Mutating a nanobody against a Prevotellaceae pyrophosphokinase

The target is 2-amino-4-hydroxy-6-hydroxymethyldihydropteridine pyrophosphokinase from Prevotellaceae.

Target sequence: MAENKKLILSLGSNYNHEKNITEAISLLKKMFGKDDIVFSRQLWTNPIDIKSDKFLNCILFTHTSCGLDEVEKNMKELERICGRTKEEKKENIIKIDIDILQYGDLKLHDKDWARGYVKELMKECPF

Starting nanobody, numbered sequentially rather than by an antibody scheme: EVQLVESGGGVVQPGGSLRLSCAASGFTFSSYIMYWYRQAAGIERELIASIFRSGSTYYVDSVKGRFTISRDNSENTMYLQMNSLRAEDTGLYYCAKIEQIWDEGGINTDSIRYWGQGTLVTVSS

Predicted starting complex, target first:
Amino acid sequence: MAENKKLILSLGSNYNHEKNITEAISLLKKMFGKDDIVFSRQLWTNPIDIKSDKFLNCILFTHTSCGLDEVEKNMKELERICGRTKEEKKENIIKIDIDILQYGDLKLHDKDWARGYVKELMKECPF
Amino acid sequence: EVQLVESGGGVVQPGGSLRLSCAASGFTFSSYIMYWYRQAAGIERELIASIFRSGSTYYVDSVKGRFTISRDNSENTMYLQMNSLRAEDTGLYYCAKIEQIWDEGGINTDSIRYWGQGTLVTVSS
């Protein structure tokens, strides 16, 4: 009884933005299949709550038969492969940050949904 | 020059059926996700169905089970089969595609929607 669930991910980077976003996109295409995935355009935002360079952001739209726990585990592993470290996080360096915004009908990270860039990029949602 | 031409709209009674077509030209049709939107009077266009490059389909709840989106990549045409039509399905129906724009630095800076002119569906007794 595995159902295909809508999956919406937010990707952000404030360091080597183009390289790190491109690597993350490549891994995500391999994980979910390039023909069943949509990436939004990429938008710059100023950091909130941290002192850092600007963020480059995009949103991924896809579906998954995986449970939420498995998706969370896979996203943490992808962040690790892309080189995110505790020391760099203390220095506000975010090579890649991947957040689950929606899984099925479940919306997560409520404050992110109120941000202007999320509202703008959600206009590209294919479902 | 991208062109999307919708056809197949008309007047139909509740419970009736219509089949809409979207003829596409000016781009590699098979490389794009294709979309159907509708616009009722006084309301913004709303996405109602989409079909991915893989053939996977998605529908909003209000049309699930009644509408079927399909595509024929050899004919550069997308279809919307509409069954069990209701008064609330009345509106202007558009097909659409999205083109992504890349700057010199390799950043995807914009997503441009291309629309057809629409085809009118009226469901009235």

The structures and binding effects described here may be plausible, but all are computed, not measured.

The first step, S50F in the nanobody's CDR2, is predicted to be very harmful. S50 hydrogen-bonds to the backbone of target P126, and with phenylalanine in its place the binder has no reliably modelled position. The ring cannot make that bond and is probably too bulky for the space. The starting sequence remains the working design.

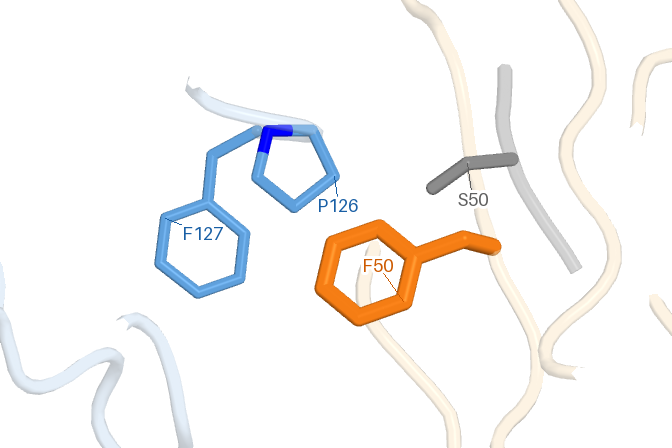
S50F beside target P126 and F127, with the old side chain in gray, the new one in orange and target residues in blue. The close-ups each come from a single predicted structure, whose polar contacts are dashed; some don't hold up in repeat predictions, and the text doesn't count them.

With S54N, also in CDR2, the modelled interface deteriorates sharply. S54 rests against D35 and hydrogen-bonds to D36, both in a target loop. The variant's contacts are uncertain, but asparagine, though also polar, may be too long to reproduce this close fit.

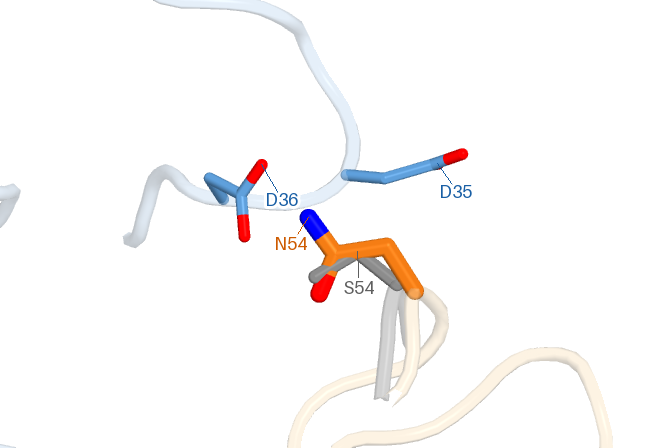
S54N laid onto the earlier design's pose, with target D35 and D36.

D110Q, in CDR3, comes out behind in the prediction. D110 only grazes target R41, and the variant cannot be placed with confidence. So slight a contact explains little, although removing a negative charge near the arginine could cost some attraction.

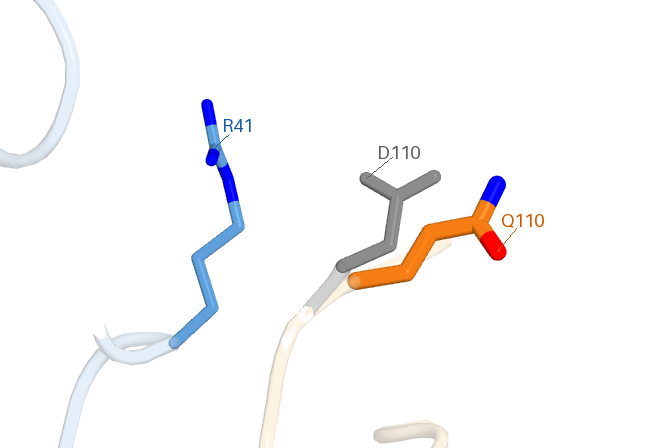
D110Q next to target R41.

The CDR3 mutation N108E makes the modelled interaction much weaker. N108 lies along target R41 and Q42, and its backbone hydrogen-bonds to that of Q42. No dependable arrangement emerges for glutamate. An acid might seem a natural partner for R41, but shape and hydrogen-bonding pattern apparently count for more here.

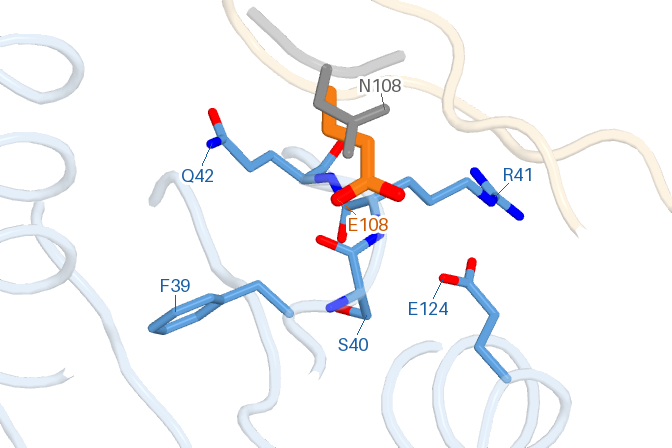
N108E laid onto the earlier design's pose, with target F39, S40, R41, Q42 and E124.

Back in CDR2, S54R is predicted to be harmful. Serine's contacts with target D35 and D36 give way to an uncertain placement. The penalty is smaller than for asparagine, perhaps because a positive charge beside two aspartates partly offsets the added bulk.

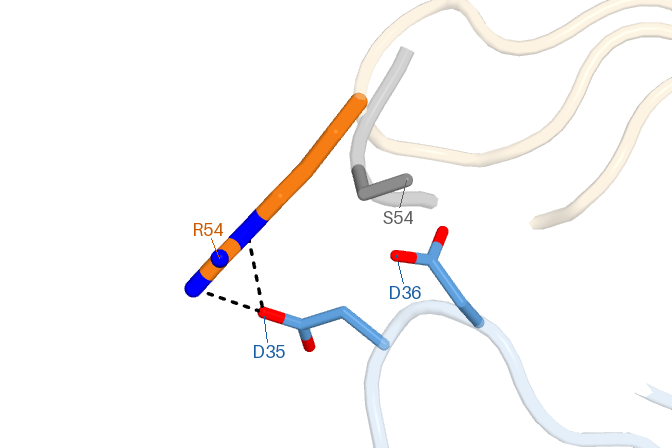
S54R beside target D35 and D36.

N108S comes out far behind the working design in the prediction. Serine could in principle keep the backbone bond to target Q42, yet the model finds no convincing fit. This suggests that the asparagine side chain matters too, possibly steadying the loop by lying against target R41 and Q42.

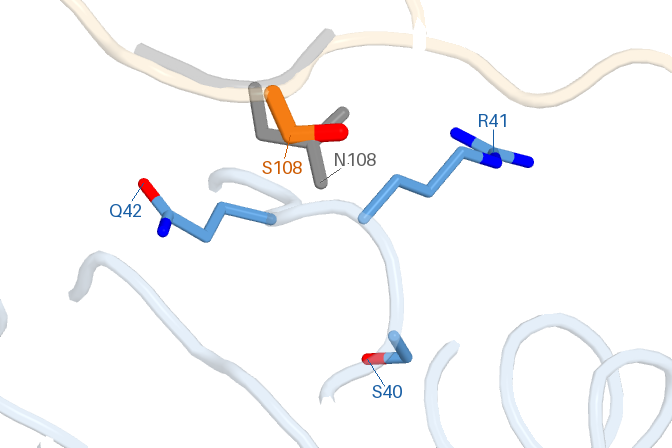
N108S with target S40, R41 and Q42.

The modelled interface deteriorates greatly with S54D, and the variant's position on the target is unresolved. A carboxylate replaces the hydroxyl next to target D35 and D36. Repulsion from both acids and the loss of a hydrogen-bond donor are likely causes.

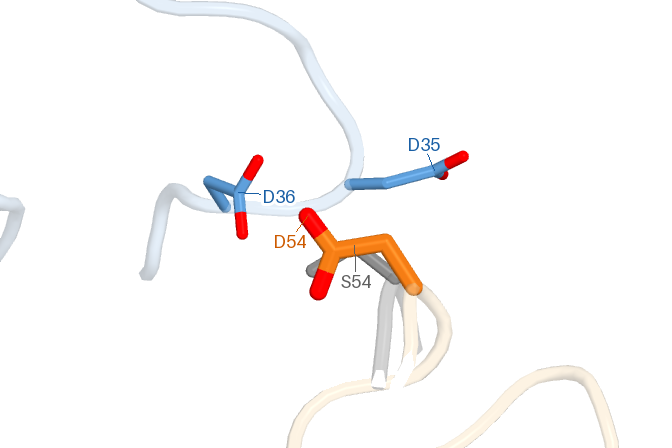
S54D laid onto the earlier design's pose, near target D35 and D36.

With I33V, in CDR1, the modelled interaction gets much stronger. Valine sits against target V38 as isoleucine did, keeping a hydrophobic contact with one carbon fewer. Elsewhere, binder R53 gains a backbone-to-backbone hydrogen bond with target D35. The smaller side chain may let neighbouring CDR2 settle closer, although the contact at position 33 does not itself explain so large a gain. This variant becomes the working design.

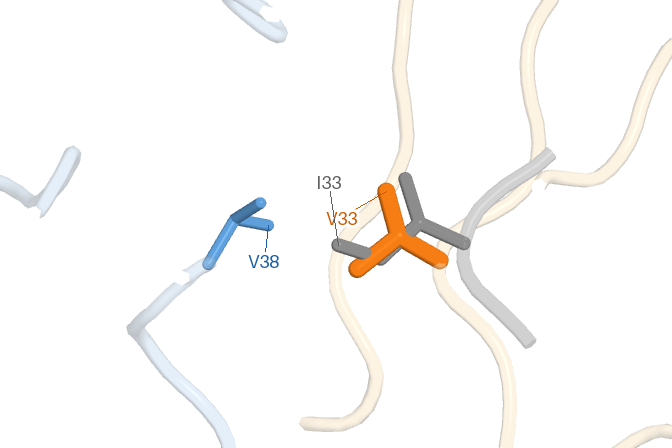
I33V against target V38.

R53H, in CDR2, is predicted to be very harmful. R53 lies against target D35, forming a salt bridge and a backbone-to-backbone hydrogen bond with it, and also bonds to the target backbone at K34 and I37. The histidine variant has no trustworthy placement. Shorter and mostly uncharged, histidine probably cannot sustain this network.

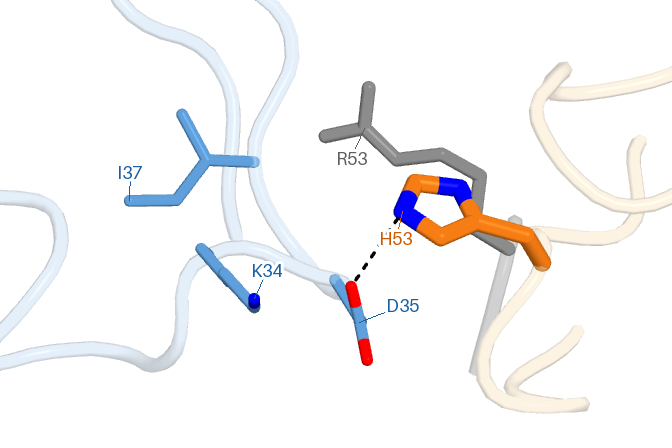
R53H with target K34, D35 and I37.

S54Y leaves the modelled interaction far weaker. In the working design, S54 touches target D35, shares a backbone hydrogen bond with it and also bonds to D36. Tyrosine's contacts cannot be assigned, but its ring would presumably crowd this close approach and carry the hydroxyl too far out.

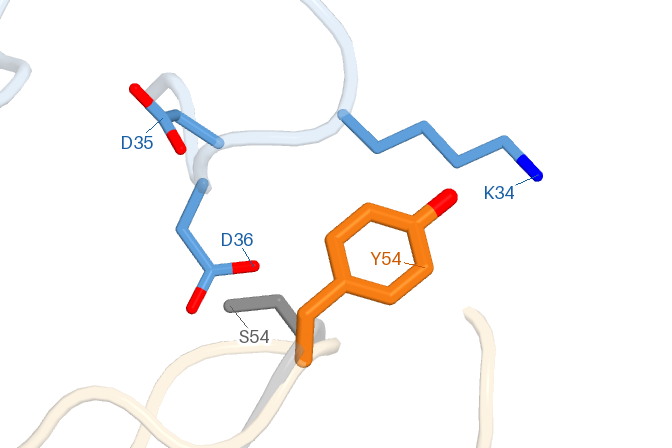
S54Y beside target K34, D35 and D36.

N108D falls far behind in the prediction. N108 now hydrogen-bonds to the backbone of target S40, in addition to its contacts with R41 and Q42, while the variant yields no reliable complex. Aspartate has nearly the same shape as asparagine, so the likely trouble is its charge or its lack of a side-chain hydrogen-bond donor.

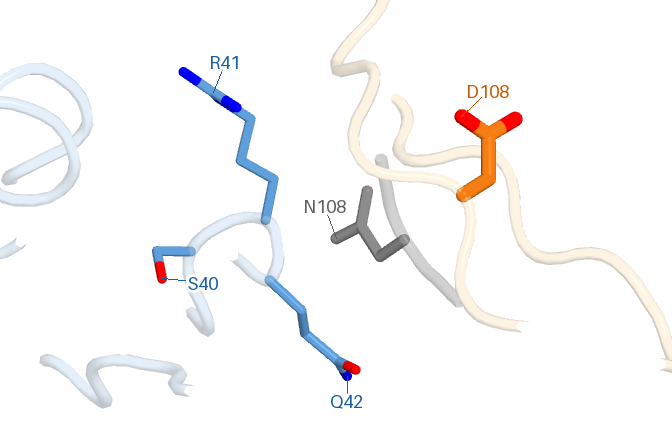
N108D alongside target S40, R41 and Q42.

The CDR3 mutation R113W is predicted to be helpful. R113 hydrogen-bonds to the backbone of K123, in a target helix, whereas tryptophan only brushes K123 and E124. Binder I98 gains contact with target E124, and binder R53 loses its bond to the backbone of target I37. These contacts do not clearly explain the gain, which may come indirectly from a shift in CDR3. R113W joins I33V in the working design.

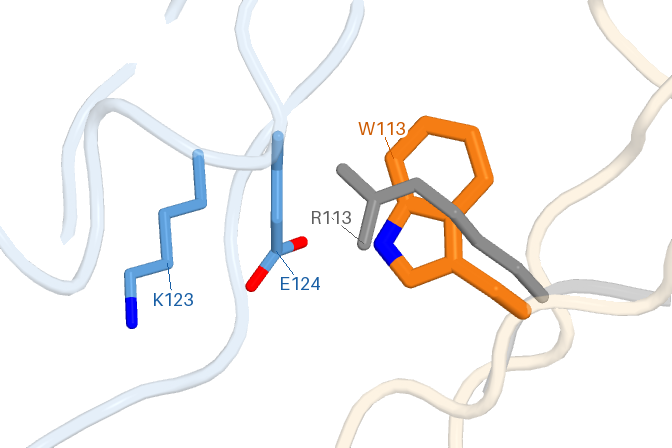
R113W near target K123 and E124.

With F52D, in CDR2, the modelled interface deteriorates severely. F52 bridges two stretches of the target, touching D36, I37 and V38 in one and P126 and F127 in the other. The variant cannot be positioned with any certainty. Aspartate probably leaves this largely nonpolar patch unfilled and brings a like charge near target D36.

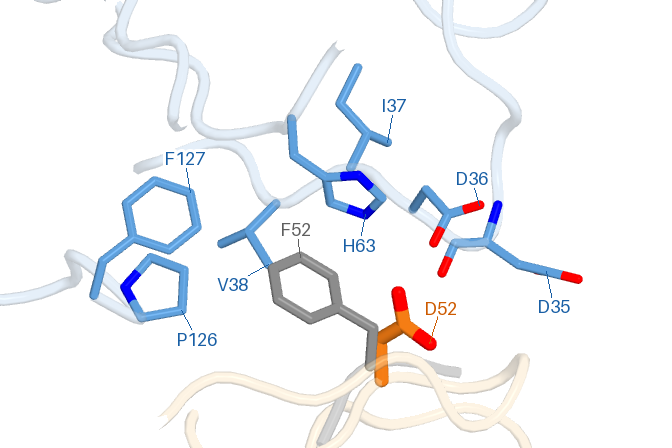
F52D laid onto the earlier design's pose, with target D35, D36, I37, V38, H63, P126 and F127.

Y58M, also in CDR2, is predicted to be harmless, coming out about level with the working design. Methionine meets target K6 and F127 as tyrosine does. Binder F52 exchanges its contacts with target V38 and F127 for contact with H63, and binder S111 no longer rests against target E124. A sizeable nonpolar surface seems sufficient at position 58. With no clear gain, the mutation is not carried forward.

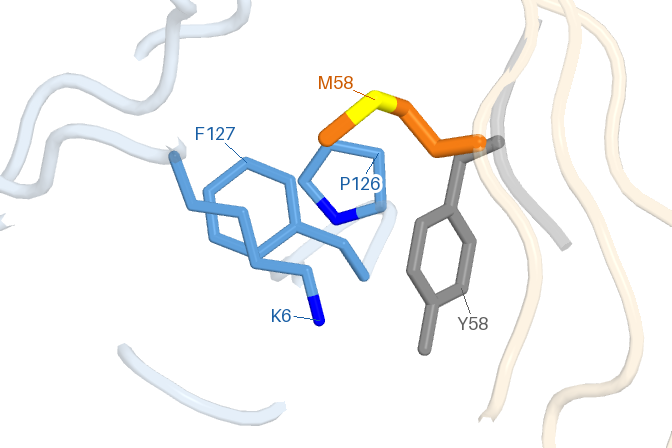
Y58M with target K6, P126 and F127.

The modelled interaction gets much weaker with R53Y. Tyrosine still lies against target D35 and adds a hydrogen bond to the backbone of I37, but the salt bridge and the bonds to the K34 and D35 backbones disappear. Binder S54 also loses its backbone bond to target D35, binder F52 trades target I37 for H63, and binder S111 loses its packing against target E124. As with histidine, arginine's reach and charge appear hard to replace.

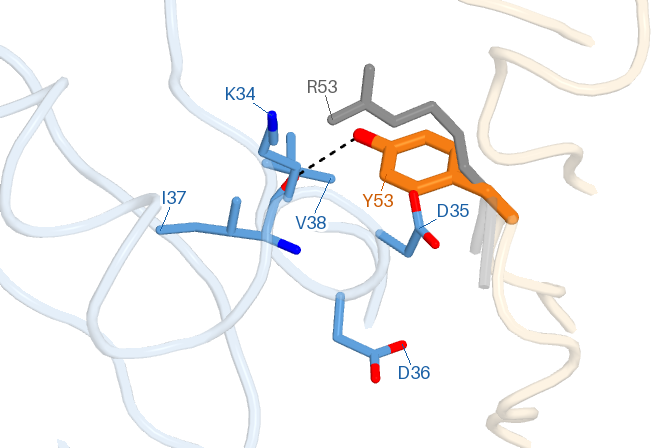
R53Y beside target K34, D35, D36, I37 and V38.

N108H comes out behind in the prediction and is not kept. Histidine retains asparagine's contacts, adds packing against target F39 and S40, and hydrogen-bonds to the backbone of R41. The contacts do not explain the decline, though the larger ring may strain the loop. More contacts need not mean a stronger predicted interaction.

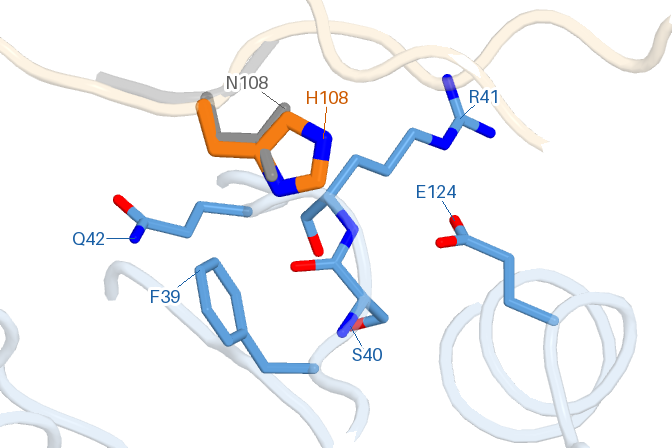
N108H among target F39, S40, R41, Q42 and E124.

The best design overall carries I33V and R113W. It has a confidently modelled interface and comes out far ahead of the start in the prediction.

Final sequence: EVQLVESGGGVVQPGGSLRLSCAASGFTFSSYVMYWYRQAAGIERELIASIFRSGSTYYVDSVKGRFTISRDNSENTMYLQMNSLRAEDTGLYYCAKIEQIWDEGGINTDSIWYWGQGTLVTVSS

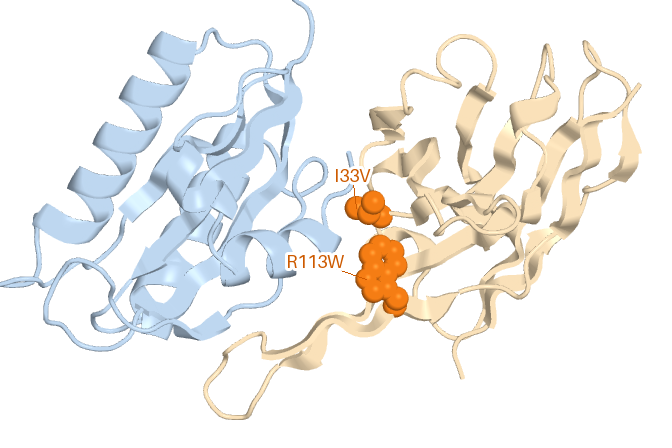
The whole final complex, with the target in pale blue, the binder in pale orange and the I33V and R113W side chains as orange spheres.

The predictions favor a binder whose CDR2 meets the target's acidic D35 and D36 with a long, positive arginine at 53 and a small serine at 54, supported by a hydrogen bond from binder S56. For the nonpolar surface of target V38, P126 and F127, they favor phenylalanine at 52 and valine over isoleucine at 33, with serine at 50 bonding to the target backbone. Binder Y35 and L47 also cover this patch, though neither is varied here, and position 58 accepts tyrosine or methionine.

In CDR3, the predictions favor asparagine's neutral amide at 108, along target S40 to Q42, over glutamate, aspartate, serine or histidine. They also prefer aspartate to glutamine at 110 and tryptophan to arginine at 113, even though both preferred residues make little direct contact. They argue against a bulky ring at 50, larger or acidic side chains at 54, an acid at 52 or 108, and giving up the salt bridge at 53.